# Shaping a minibinder for a RimI-like acetylase

A lone tryptophan stands out in the binding site of this target, a ribosomal protein S18 acetylase RimI-like enzyme from Cytophagales. It shares the site with acidic and basic side chains, other aromatic rings and stretches of exposed backbone.

Target sequence: MNWRIVPYRTEHTESLRLVYQQARQVAFPWIDPVSFRLTDFDAVTREETVLVAVEQATPVGFIAWWPPDNFIHSLFVSPAYIGRGIGKVLLRTCLADIGRPVTLKCKAANQRALQFYYSQGWQFVEQAESPQGAYVLLTYGG

Starting minibinder, 77 residues: MAKSKKFKEYEAVARKRFQEGLEKEMSAGDIEEALSELYKEELGDSVEEHKDDYKKLMFELMRIYRDKYVEGSQVSN

The predicted pose of the binder on its target:
Amino acid sequence: MNWRIVPYRTEHTESLRLVYQQARQVAFPWIDPVSFRLTDFDAVTREETVLVAVEQATPVGFIAWWPPDNFIHSLFVSPAYIGRGIGKVLLRTCLADIGRPVTLKCKAANQRALQFYYSQGWQFVEQAESPQGAYVLLTYGG
Amino acid sequence: MAKSKKFKEYEAVARKRFQEGLEKEMSAGDIEEALSELYKEELGDSVEEHKDDYKKLMFELMRIYRDKYVEGSQVSN
């Protein structure tokens, strides 16, 4: 398996729109899948730092964060590429560049993602409610 | 920099529509599209004149969306 992490470039956009849509459809099965729009990727990554996992130049995952707050907004891997350690390498590459402490929010219902973050050394801060459902705030390095 | 009265009027409506979109659980892309359509309708021939203020407002609003409701997640390895 030959994939590597590269900075986001505009040639990745079309593939990452699909990755973001499809990964959310799998990760959030309690949400109507038609609500996940391709244009959501553009809207939510605007002005953020983005790293992309590519396999033979094809984007298969990404991580996006907001450096001023050390806040990771998104980490997603294409459903077809799950189980290959791509999410782990994306996260580790981000953590090598981002300041401390790092925070992120994860939907409380997304138990698979919560277990992944705990396995990577992230710690529970709090569970809170939002209009979009309950979430868990996690921290790393602090 | 002072914003025009025309843009300030758009901004007030846009912020209200943004909050309504959050309450209605609209997607980020659908919210941004709705605000872009409103901008074109309200500013008409003046859209190019106000483009920098519009971009700054959209950056602010999408950052608020991301800070409040965006979730980091990994589909399991």

All structures and binding effects here are computed predictions, and none comes from a laboratory measurement. The binder meets the target through its second helix, its third helix and a C-terminal tail. Each variant is made from, and compared with, the best design so far, called the parent.

1. Glu71→Asp shortens a tail residue that only grazes the target's Phe28, His73, Phe76 and Lys107. Predicted binding is about the same, and the parent stays. Asp71 forms a salt bridge with target Arg24, but this brings no clear net benefit.

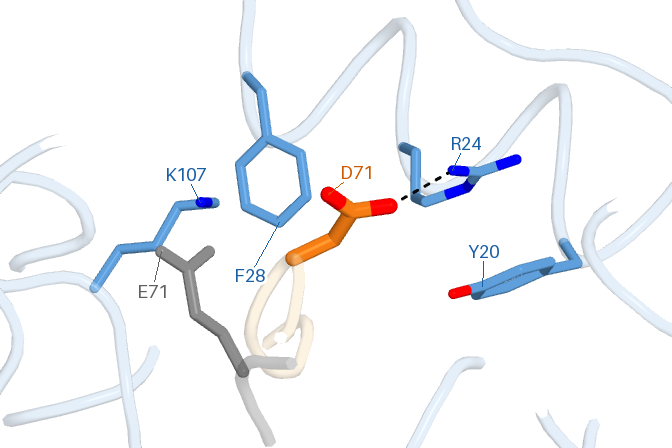
Glu71→Asp near target Tyr20, Arg24, Phe28 and Lys107 (blue), with the old side chain (gray) laid onto the pose of the new one (orange). Throughout, dashed lines are the polar contacts of just the one model drawn; some don't hold up in repeat predictions, and the text doesn't count them.

2. Val70→Pro changes a tail residue in light contact with target Lys105. The variant is predicted to bind more tightly and becomes the parent. Pro70 rests against target Lys105, Ser130 and Tyr135, and its backbone hydrogen-bonds to Lys107. Binder residues Lys68, Glu71 and Gln74 also gain contacts, suggesting that the rigid ring holds the tail in a useful shape.

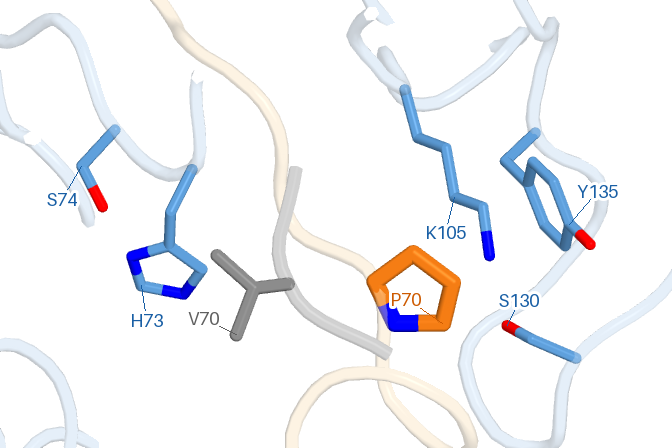
Val70→Pro beside target Lys105, Ser130 and Tyr135.

3. Glu32→Asp shortens a second-helix acid that touches target Ala43 and pairs with Arg46. Predicted binding is stronger, and the mutation is kept. Asp32 retains both contacts, while binder Met58 now meets target Arg46 and the tail's contacts shift. The shorter side chain may hold the salt bridge with less loss of freedom.

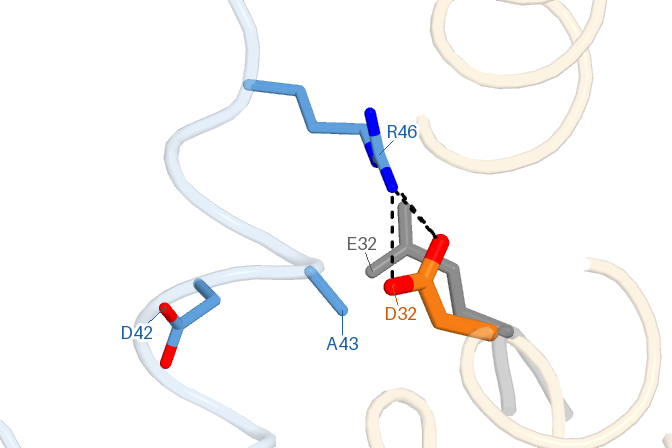
Glu32→Asp with target Asp42, Ala43 and Arg46.

4. Ser73→Ala removes the hydroxyl from a tail residue that hydrogen-bonds to target Tyr117 and the Leu75 backbone. Predicted binding hardly changes, so serine stays. Ala73 still fits against both residues, which suggests that those hydrogen bonds add little overall.

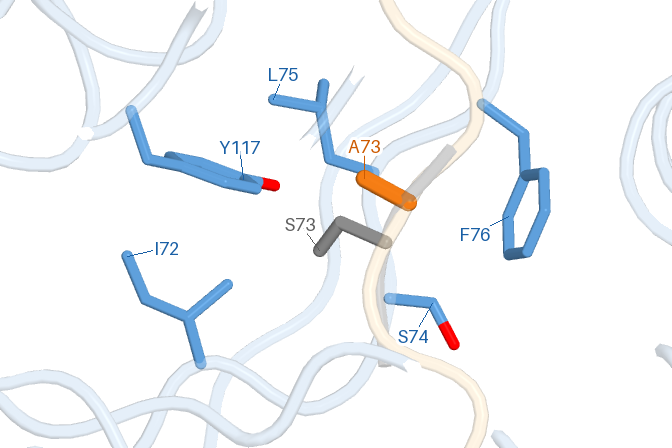
Ser73→Ala near target Leu75, Phe76 and Tyr117.

5. Gly29→Asn adds a side chain early in the second helix, where the binder's backbone hydrogen-bonds to target Asp40. By the model, this variant is far less likely to bind, and it is dropped. No reliable complex emerges, so the cause is uncertain, but such a close approach may leave no room for a side chain.

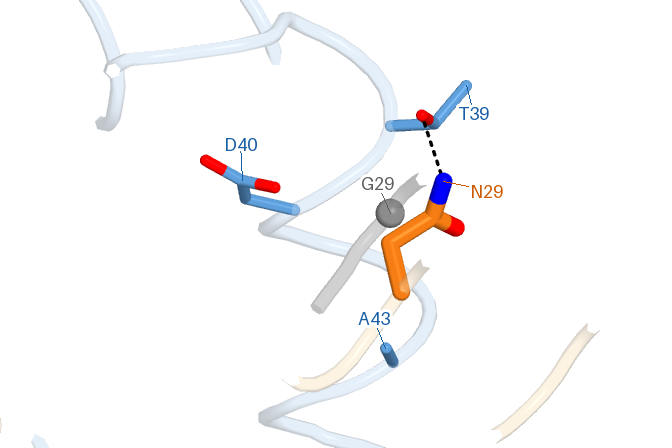
Gly29→Asn with target Thr39, Asp40 and Ala43.

6. Ser27→Gln lengthens a loop residue that also hydrogen-bonds to target Asp40. Predicted binding is much weaker, and the parent stands. The binder cannot be placed with confidence. Glutamine can donate hydrogen bonds too, but is perhaps too long to reproduce serine's geometry.

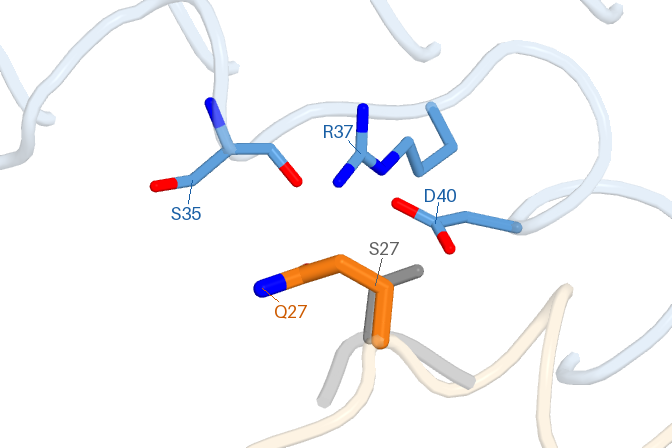
Ser27→Gln near target Ser35, Arg37 and Asp40.

7. Arg63→Lys alters a third-helix residue that lies against the target's tryptophan, Trp66, and forms a salt bridge with its Asp69. Predicted binding is essentially unchanged, and arginine remains. Lys63 only brushes Asp69, and some tail contacts disappear, so neither of arginine's interactions seems essential.

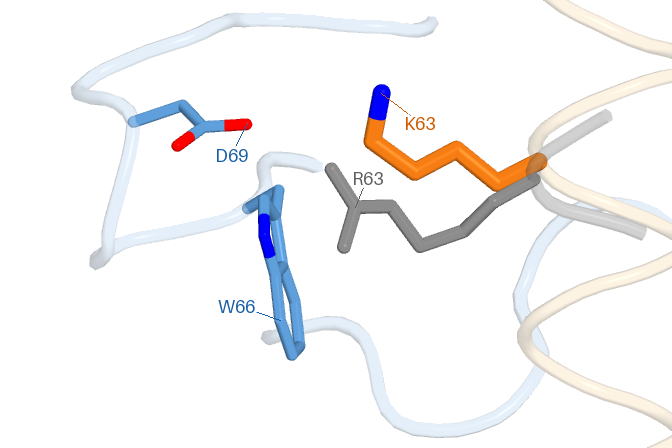
Arg63→Lys beside target Trp66 and Asp69.

8. Asp30→Lys reverses the charge of a second-helix residue paired with target Arg37. The mutation is predicted to weaken binding greatly and is discarded. Lys30 makes only glancing contact with target Arg37, Thr39 and Asp40. The likely cost is that a salt bridge gives way to neighboring positive charges.

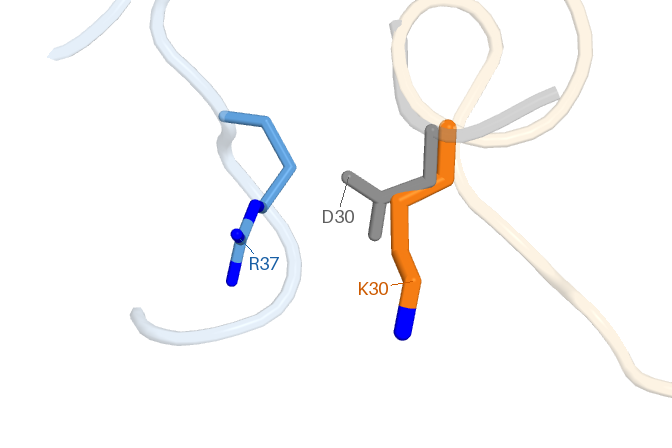
Asp30→Lys with target Arg37.

9. Ala28→Ser and Gln74→His come together. Ala28, in the second helix, skims target Asp40, Ala43 and Val44. Gln74, in the tail, touches target Ala27, Phe28 and Phe76, hydrogen-bonds to Asn110 and pairs backbones with Leu75. Predicted binding is far weaker, and neither mutation is kept. Ser28 gains a hydrogen bond to Asp40, His74 loses Phe28 and Asn110, and binder Glu71 loses its salt bridge with target Arg24. Crowding near Asp40 or a disturbed tail could be responsible, but the two effects cannot be separated.

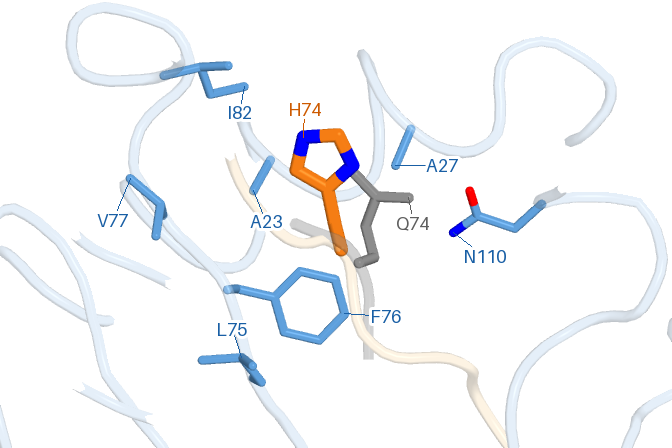
Gln74→His among target Ala27, Leu75, Phe76 and Asn110.

10. Val75→Ala trims a tail residue nestled against target Leu75, Val77, Gly87 and Phe116. The variant is predicted to bind about as well as the parent, which stays. Ala75 has only faint contact with target Arg112, Ala113 and Phe116, so valine's hydrophobic packing appears dispensable.

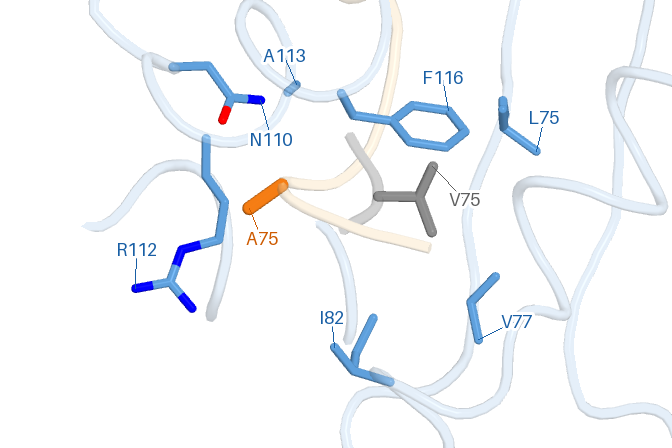
Binder Val75→Ala near target Leu75, Val77, Ala113 and Phe116.

11. Phe59→Ala removes a third-helix ring that leans on target Glu47 and Trp66. This is predicted to strengthen binding, and the variant becomes the parent. Ala59 touches only Glu47, and binder Arg63 loses its salt bridge with target Asp69. The contacts do not explain the gain, though the ring may have been an awkward fit.

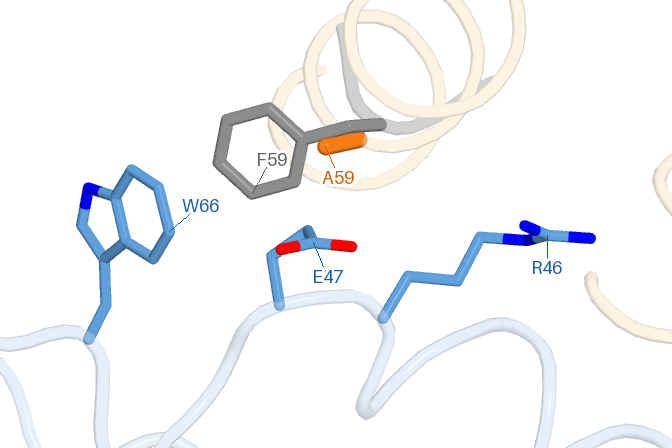
Phe59→Ala beside target Arg46, Glu47 and Trp66.

12. Asp30→Asn and Glu71→Ser neutralize two binder acids. Asp30 pairs with target Arg37, while Glu71 pairs with target Arg24, hydrogen-bonds to Tyr20 and touches Phe28. The variant is predicted to bind more weakly and is set aside. Both salt bridges vanish, and Ser71 hydrogen-bonds to target Ser74 instead. Lost charge pairing is a plausible cause, although either mutation could account for most of it.

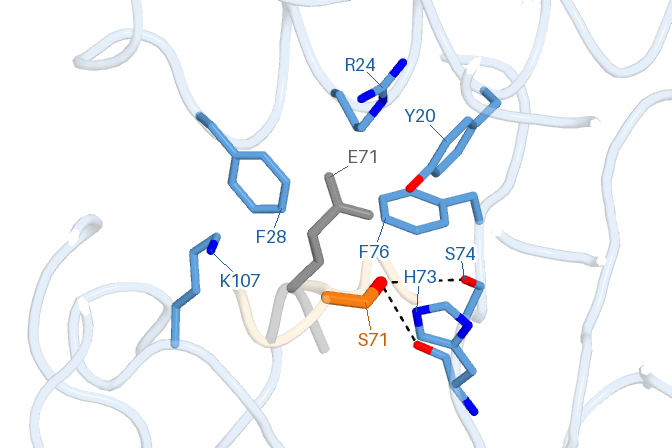
Glu71→Ser with target Tyr20, Arg24, Phe28 and Ser74.

13. Gly29→His puts a ring at the position whose backbone bonds to target Asp40. Predicted binding is much weaker, so glycine stays. As with asparagine, the model finds no convincing arrangement. Two quite different side chains faring alike points to a lack of space.

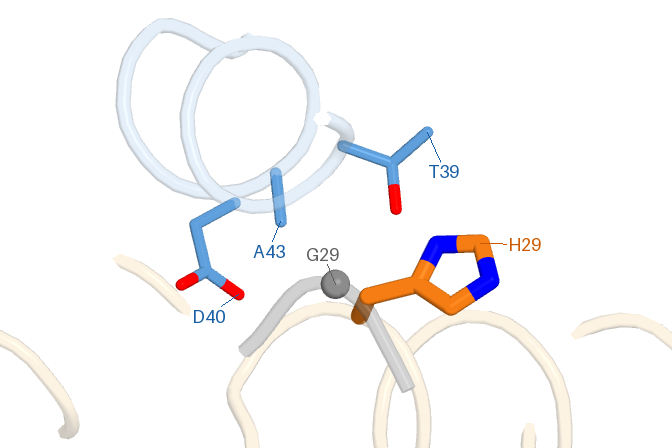
Gly29→His with target Thr39, Asp40 and Ala43.

14. Lys55→Arg and Gln74→Gly change the third helix and the tail. Lys55 scarcely reaches target Glu47, while Gln74 lies against target Ala27 and Phe76 and pairs backbones with Leu75. Predicted binding is stronger, and both mutations carry forward. Arg55 settles against Glu47 in a salt bridge, and Gly74 keeps just the backbone bond. The gain may come from the new charge pair, an easier path for the tail, or both.

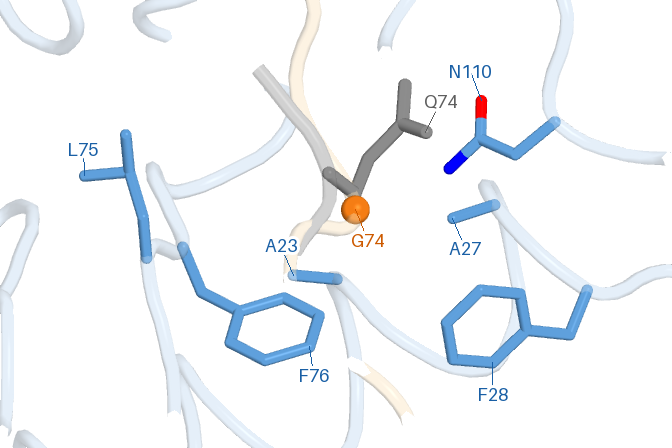
Gln74→Gly near target Ala27, Leu75 and Phe76.

15. Val75→Lys puts a charge where valine now touches target Leu75, Phe76, Val77 and Ile82. Predicted binding holds level, and the parent is retained. Lys75 merely grazes Ile82, while binder Ser73 regains a hydrogen bond to target Tyr117. As with alanine, giving up this packing seems to cost little.

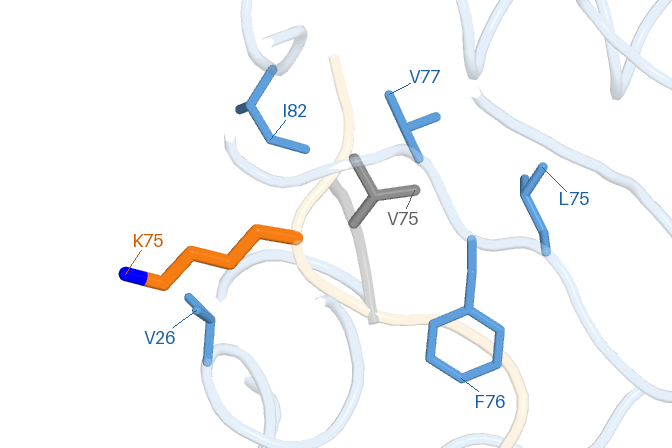
Binder Val75→Lys beside target Leu75, Phe76, Val77 and Ile82.

16. Ser73→Ala and Asn77→Gln both alter the tail. Ser73 hydrogen-bonds to target Leu75 and Asn110 and touches Tyr117, while Asn77 pairs backbones with target Gly83. There is no appreciable change in predicted binding, and neither mutation is adopted. Ala73 loses the bond to Leu75, whereas Gln77 adds a backbone bond to target Arg84 and contacts with Gly85 and Gly87. These changes may be minor, or may cancel.

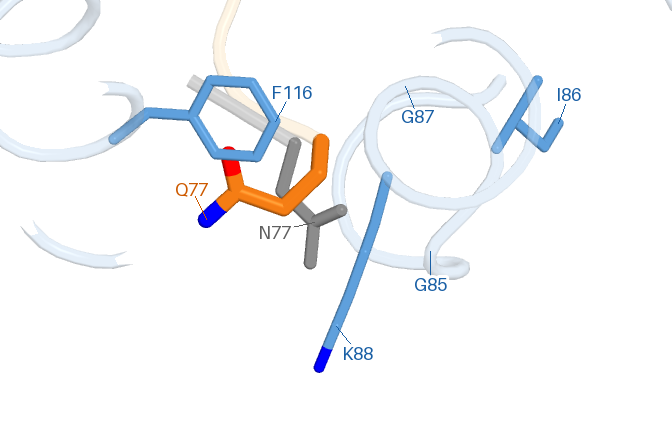
Binder Asn77→Gln near target Gly85, Ile86 and Gly87.

The best design overall is variant 14, which carries Glu32→Asp, Lys55→Arg, Phe59→Ala, Val70→Pro and Gln74→Gly. It is predicted to bind far more tightly than the starting design, and its interface is modelled with confidence.

Final sequence: MAKSKKFKEYEAVARKRFQEGLEKEMSAGDIDEALSELYKEELGDSVEEHKDDYRKLMAELMRIYRDKYPEGSGVSN

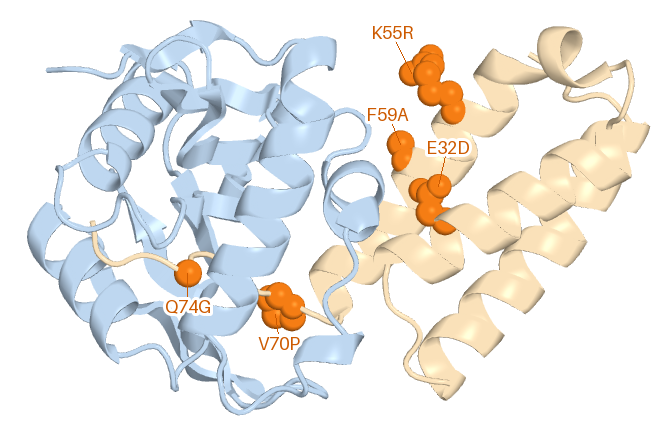
The final complex, with the target pale blue, the binder pale orange and the side chains that differ from the start as orange spheres.

## What this target wants

The predictions favor a close, charge-matched fit at the start of the binder's second helix. That means a small hydrogen-bonding Ser27 and a bare Gly29 against target Asp40, with aspartates at 30 and 32 facing target Arg37 and Arg46. Larger residues at 27 or 29, and a positive charge at 30, are the clearest things to avoid.

On the third helix, they favor alanine over phenylalanine at 59. Binder Arg55 pairs with target Glu47, although its benefit is seen only together with Gly74. Binder Arg66 pairs with target Glu48 in both the starting and final designs, but no variant tests it.

In the tail, they favor proline at 70, followed by a backbone that hydrogen-bonds to target Leu75 and Lys105. Either acid at 71 can pair with target Arg24. Neutralizing binder positions 30 and 71 together is disfavored, as is combining Ser28 with His74, while the mutations tried at 63, 73, 75 and 77 make little difference to predicted binding.